# Binder variants against a CpXC domain-containing protein

The target is a CpXC domain-containing protein from the Terrabacteria group, possibly a single domain of it.

Target sequence: MGKLRLWVMCKSCGREFDTRMRLDRKSFERGTLAANYHLCPHCGQRLTYRKADYLIQEEQPKSTITPPE

Starting minibinder: SKEEKERIFKEFLEKTIKKLRKAGIKVVKYKIEIERLEGDAYSMMVLIIIVVEKLSPKKMKKLLKIARKALKELDKKLKNDKNIGIQIIVFEN

Predicted starting complex, target first:
């Protein structure tokens, strides 16, 4: 039951950014995005995005396969 | 002030819920999460979650119109504060 990190490609400058919104997968998949605004940290434009515009990054458990000392 | 903005967001949510209910949409529950981000490109991130009874496609379109209009009006009240991110998500119960 991990959270998704929601990224978008800025409609103004074309750069990807992390919207800083976090949703569990169930909420994102089931929910209807009614409205939003996200600020692009690269160009400063605050724009709206569709659900299909999000680039989804799964939050994964950090591996410690090289046990630290 | 940050406190004033939080009050504005909470009032916005209550007004939006009221409009949804007047439109015949049964709102089961809702919540708002506000995160203040010091020293970040976003000063506040606002997540609104609204749970409604199952809607016909026509009523869902009506909900979307109400939410989008409400967000546009909120944006005017905030004087286009670029440091606010907001997302409204709807679930059908």

All structures here are modeled, so every effect on binding is a prediction, not a measurement.

## The third strand and its neighbors

The first variant is D40S/G85L/F91L. The binder's loop residue Asp40 forms a salt bridge with target Arg20. On its third strand, Gly85 grazes target Met21 and Tyr37, and Phe91 rests against target Ser27, Arg30 and Gly31. Predicted affinity is much lower than for the starting design, the initial baseline. No reliable complex emerges. Crowding at position 85 is plausible, but the three changes cannot be separated.

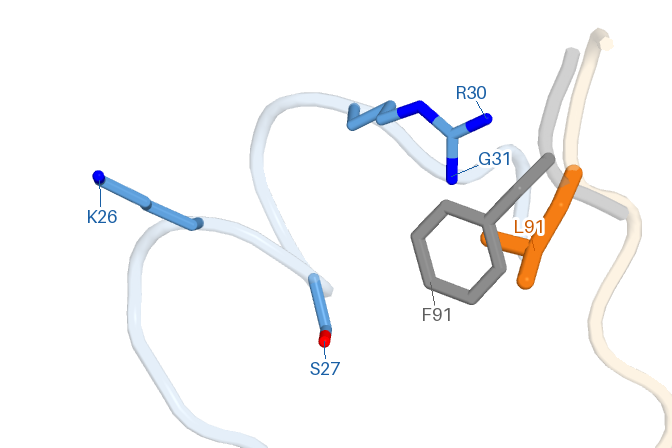
F91L beside target Ser27, Arg30 and Gly31, with the old side chain gray, the new one orange and target residues blue. The close-ups each come from a single predicted structure, whose polar contacts are dashed; the text goes by what most predictions agree on, which may be fewer bonds.

G39D/Q87I alters a loop glycine with no consistent target contact and a third-strand glutamine that meets target Met21, Leu33 and Asn36 and hydrogen-bonds to Tyr54. The pair is predicted to strengthen binding and becomes the baseline. Asp39 takes over the salt bridge to target Arg20 from binder Asp40, while Ile87 lies against target Met21 and His38. Isoleucine may suit this partly nonpolar patch, though either change could supply the gain.

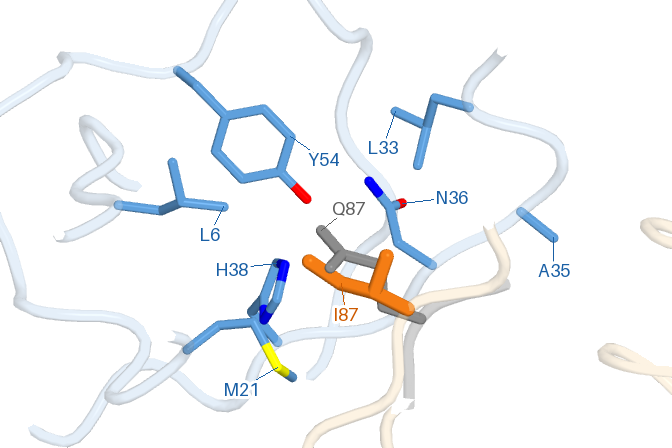
Q87I among target Met21, Leu33, Asn36, His38 and Tyr54.

In M60L/G85K, the replaced residues are Met60, which contacts target Thr32 from the binder's second helix, and Gly85, close to target Met21 and Tyr37. Predicted affinity falls sharply. Leu60 only brushes Thr32, and Lys85 makes faint contact with target Thr19 and Tyr37. Both variants that enlarge Gly85 fare badly, suggesting little room there, although each includes other changes.

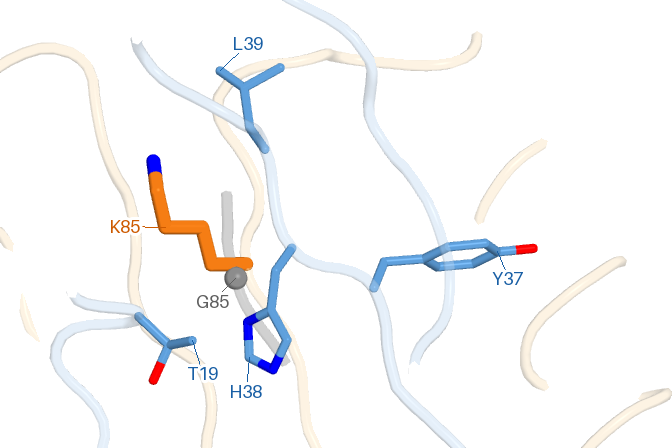
G85K near target Thr19, Tyr37, His38 and Leu39.

K82V/I88W changes a loop lysine lightly touching target Leu39 and Arg46, and a third-strand isoleucine that meets target Ala34 and Ala35 through both packing and backbone hydrogen bonds. The variant is predicted to weaken binding. Trp88 keeps those contacts, and Val82 still grazes Arg46. The contacts offer little explanation, though tryptophan may be too bulky here.

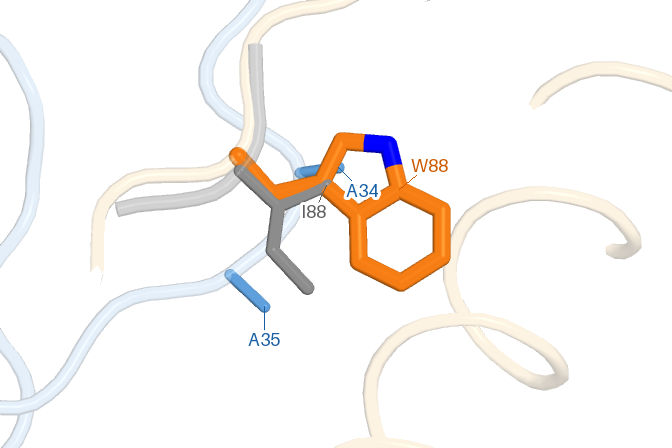
I88W next to target Ala34 and Ala35.

Next comes M45Y/I87A. Met45, on the binder's second strand, lies against target Arg20 and Met21, and Ile87 against target Met21 and His38. Predicted affinity is essentially unchanged, so the baseline stays. Ala87 makes only glancing contacts, while Tyr45 reaches Met21 and His38. The larger ring may cover the surface that isoleucine vacates.

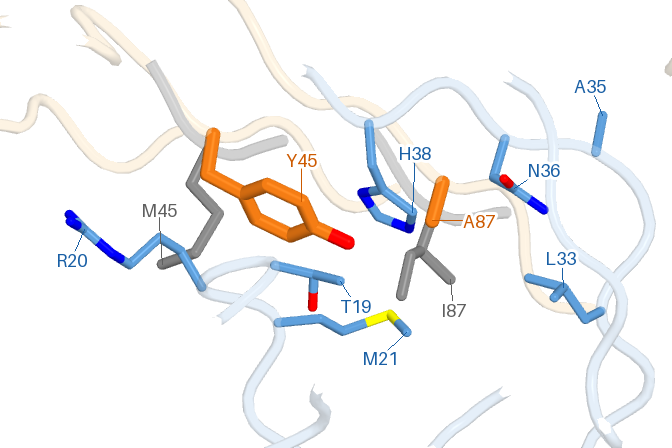
I87A and M45Y with target Arg20, Met21, Leu33 and His38.

I86R/I89K alters two third-strand residues. Ile86 leans on target Tyr37 and shares backbone hydrogen bonding with it, and Ile89 contacts target Leu23, Gly31 and Leu33. The changes are predicted to weaken binding severely. The binder has no dependable placement, probably because charged groups are costly to bury against these largely nonpolar surfaces.

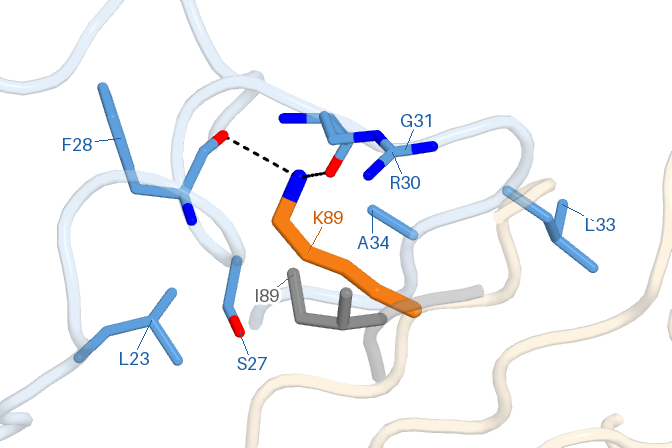
I89K near target Leu23, Gly31 and Leu33.

L47I/K82R involves second-strand Leu47, which touches target Leu23, and Lys82, at the fringe of target Leu39 and Arg46. Predicted affinity holds steady, and neither change is kept. Ile47 preserves the Leu23 contact, and Arg82 picks up target Leu39 as binder Asn83 loses it. Both substitutions retain the original chemistry, which likely explains the tolerance.

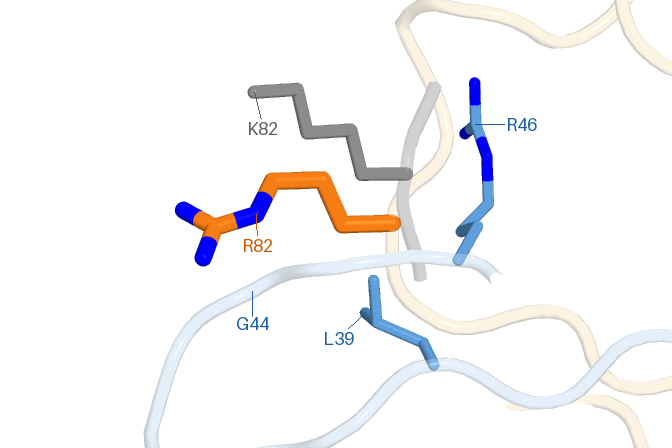
K82R beside target Leu39 and Arg46.

## Around target Ala34, Tyr37 and Arg46

L78K/I88R replaces a loop leucine that skims target Arg46 and the isoleucine paired with target Ala34 and Ala35. Predicted affinity is far lower. The model cannot settle on a bound arrangement. A long, charged arginine seems ill suited to the two alanines, consistent with the poorer showing of the Trp88 variant, but its effect is not isolated.

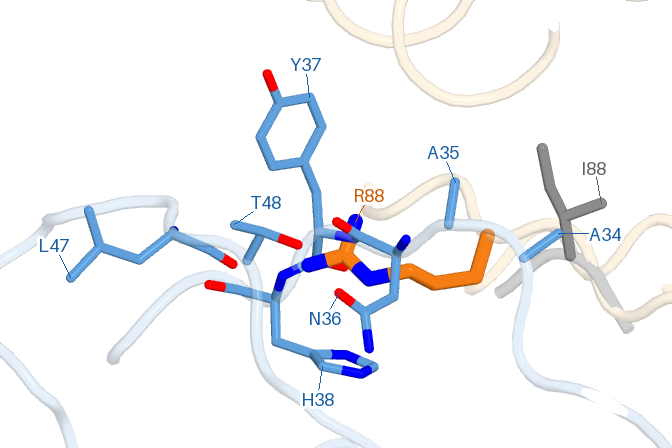
I88R, with the variant laid onto the baseline's pose, near target Ala34, Ala35 and Asn36.

In L71Q/L78G, Leu71 reaches from the second helix to target Ala35, Asn36 and Tyr37, while Leu78 has only its light contact with target Arg46. This combination is predicted to weaken binding greatly, and it yields no trustworthy complex. Glutamine may spoil the nonpolar cover over the target strand, and glycine may loosen the binder's loop.

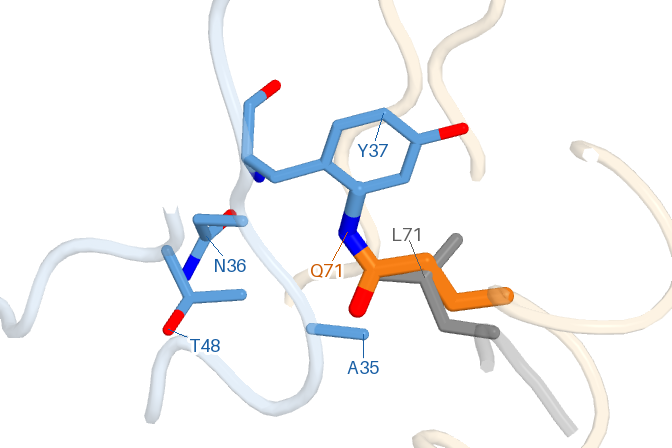
L71Q facing target Ala35, Asn36 and Tyr37.

K79R/I89V/F91M combines a loop position lacking stable target contact with two on the third strand. Ile89 meets target Leu23, Gly31 and Leu33, and Phe91 meets target Ser27 and Gly31. Little happens to predicted affinity, and the baseline stands. Arg79 remains unengaged, Val89 retains only Gly31, and Met91 touches target Lys26 and Ser27. This end of the strand appears to accept some variety among nonpolar side chains.

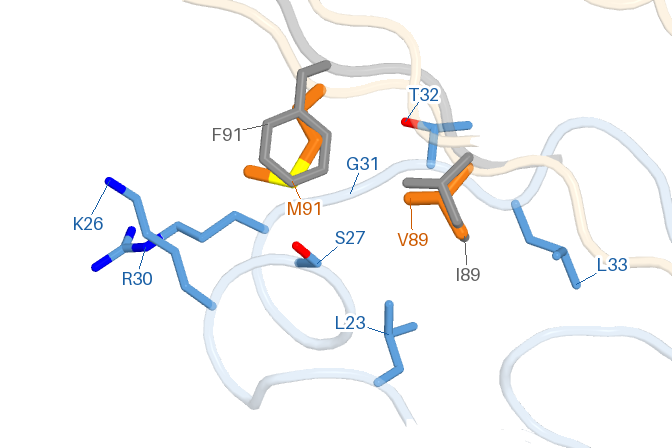
I89V and F91M with target Leu23, Lys26, Ser27 and Gly31.

## The sheet behind the interface

E33Y/I49L changes residues on the binder's first and second strands, neither in regular contact with the target. Predicted affinity is higher, and both changes enter the baseline. The new side chains also stay off the target. Elsewhere, binder Ile84 gains contact with target Tyr37, while binder Asn83 and Ile89 lose target Leu39 and Leu33, respectively. These shifts do not clearly explain the gain, which may arise within the binder's own fold.

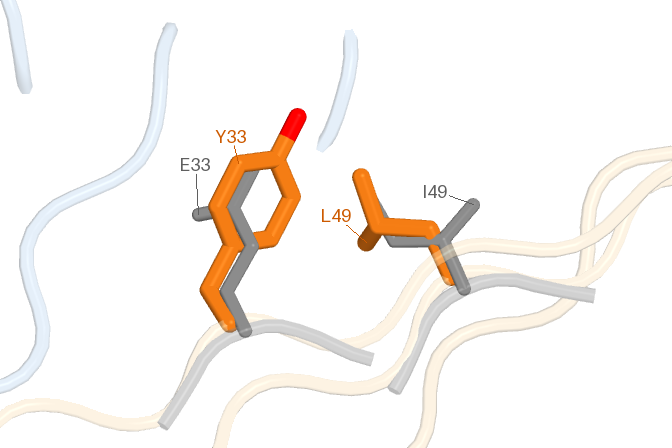
I49L and E33Y, with no target residue close enough to be drawn.

## The second helix and the ends of the third strand

A67V/D75R lies in the second helix, where Ala67 grazes target Ala34 and Ala35, and Asp75 contacts target Tyr37 and forms a salt bridge with Arg46. It is predicted to weaken binding substantially. Val67 sits more snugly against Ala34, and Arg75 still meets Tyr37 but brings a positive charge close to Arg46. Turning attraction into repulsion is the likeliest cause.

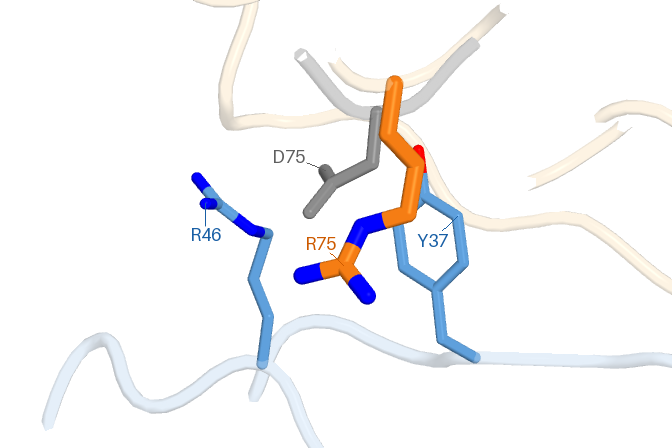
D75R beside target Tyr37 and Arg46.

I86A/F91M/E92R spans the third strand. Ile86 pairs with target Tyr37, Phe91 covers target Ser27, Arg30 and Gly31, and Glu92 has no lasting partner on the target. Predicted affinity stays level, and the changes are set aside. Ala86 keeps both packing and backbone bonding with Tyr37, Met91 retains Ser27 and Arg30, and Arg92 stays clear. Binder Asn83 gains contacts with target Tyr37 and Arg46 as a few others lapse. Backbone pairing may matter more than side-chain bulk at position 86.

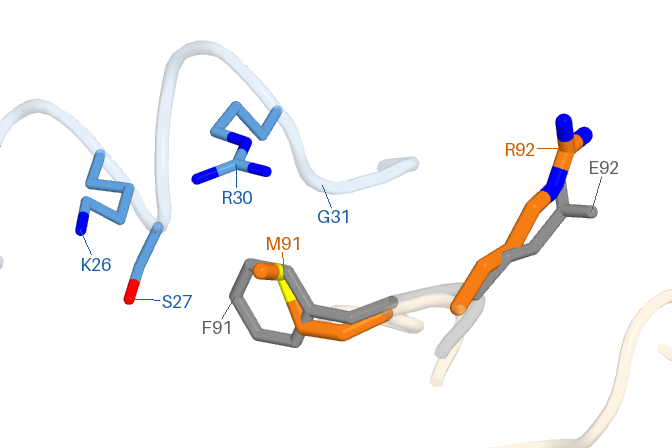
F91M and E92R near target Ser27, Arg30 and Gly31.

E73K/N83G affects a second-helix glutamate and a loop asparagine, neither consistently touching the target in this baseline. There is no appreciable shift in predicted affinity, and the pair is not adopted. Lys73 remains out of contact and Gly83 just reaches target Leu39, so both positions look peripheral.

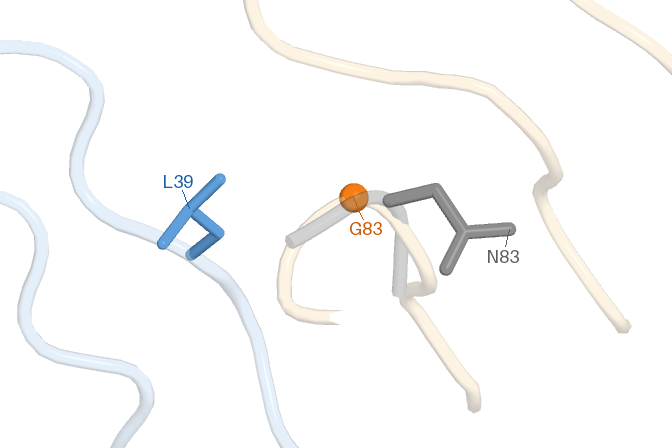
N83G near target Leu39.

## The loops and the paired strand

A41Y/L78K/N83G changes three loop residues. Ala41 and Asn83 lack steady target contacts, and Leu78 skims target Arg46. The variant is predicted to strengthen binding and becomes the baseline. Tyr41 rests against target Pro41, Lys78 and Gly83 make only light contacts, and binder Ile84 trades its contact with target Tyr37 for a backbone hydrogen bond to Arg46. Aromatic rings pack well with proline, making Tyr41 a plausible but unproven source of the gain. The tolerance of Lys78 also points to Arg88 as the problem in L78K/I88R.

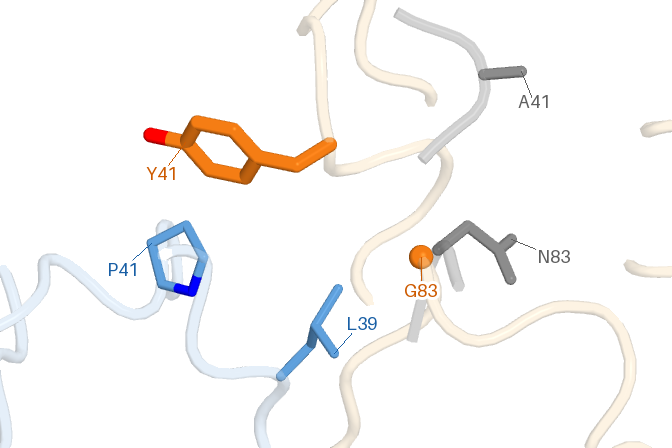
A41Y and N83G near target Pro41 and Leu39, with the previous binder laid onto the new pose.

D39I/D81W removes two loop aspartates. Asp39 holds the salt bridge to target Arg20, and Asp81 has a backbone hydrogen bond with target Arg46. Predicted affinity is lower. Each replacement merely brushes its arginine, and binder Leu47 loses target Leu23. The missing polar interactions probably account for the decline.

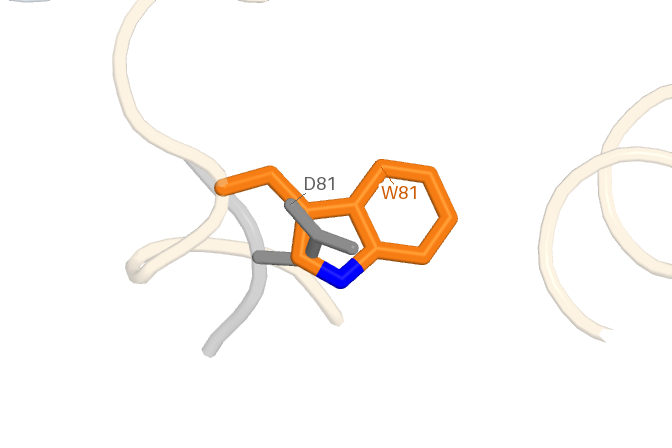
D81W, with no target residue near enough to be drawn.

I86K/V90Y alters two third-strand residues whose backbones hydrogen-bond to the target, Ile86 with Tyr37, which it also leans on, and Val90 with Thr32. Predicted affinity drops steeply, and no convincing bound structure results. As with Arg86, a long positive side chain may be unwelcome beside Tyr37, though the bulk of Tyr90 could also disturb the pairing.

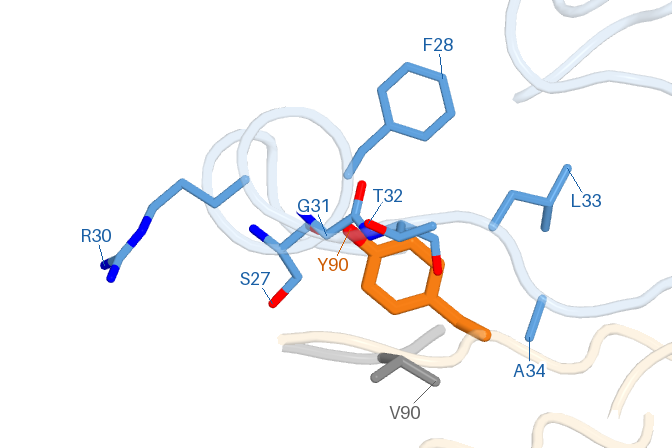
V90Y, with the variant laid onto the baseline's pose, near target Gly31, Thr32 and Leu33.

## What the target wants from a binder

The best design overall carries G39D/Q87I, E33Y/I49L and A41Y/L78K/N83G. Its predicted affinity is much higher than that of the starting design, and its interface is modeled with confidence.

Final sequence: SKEEKERIFKEFLEKTIKKLRKAGIKVVKYKIYIERLEDDYYSMMVLILIVVEKLSPKKMKKLLKIARKALKELDKKKKNDKGIGIIIIVFEN

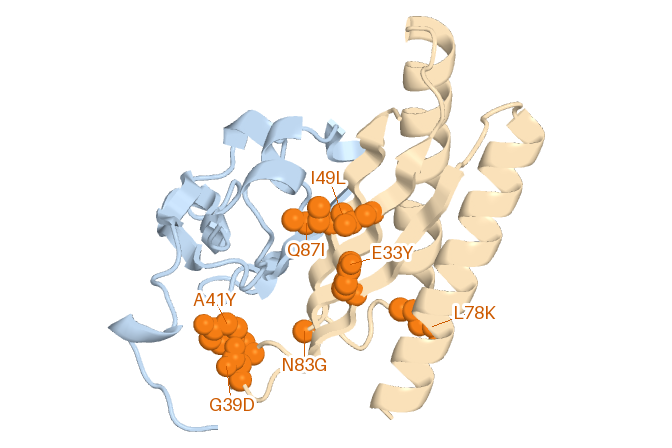
The whole final complex, with the target pale blue, the binder pale orange and side chains that differ from the start as orange spheres.

The predictions favor a binder strand whose positions 86, 88 and 90 pair through the backbone with target Tyr37, Ala35, Ala34 and Thr32. Its preferred side chains are glycine at 85, small or medium nonpolar residues at 86 through 90, and phenylalanine or methionine at 91. Binder Leu71 covers the same target strand, while Met45 and Leu47 meet target Met21 and Leu23.

Around this core, the models favor aspartates at binder positions 39 and 75, opposite target Arg20 and Arg46, and tyrosine at 41 against target Pro41. Binder Tyr42, never varied, contacts target Arg20 and Leu39, and the loop from 81 to 84 offers backbone hydrogen bonds to target Arg46.

The predictions argue against enlarging binder Gly85, placing positive charges at 75, 86, 88 or 89, making 71 polar, or putting large rings at 88 or 90. Because every variant combines changes, these preferences for individual positions remain inferences.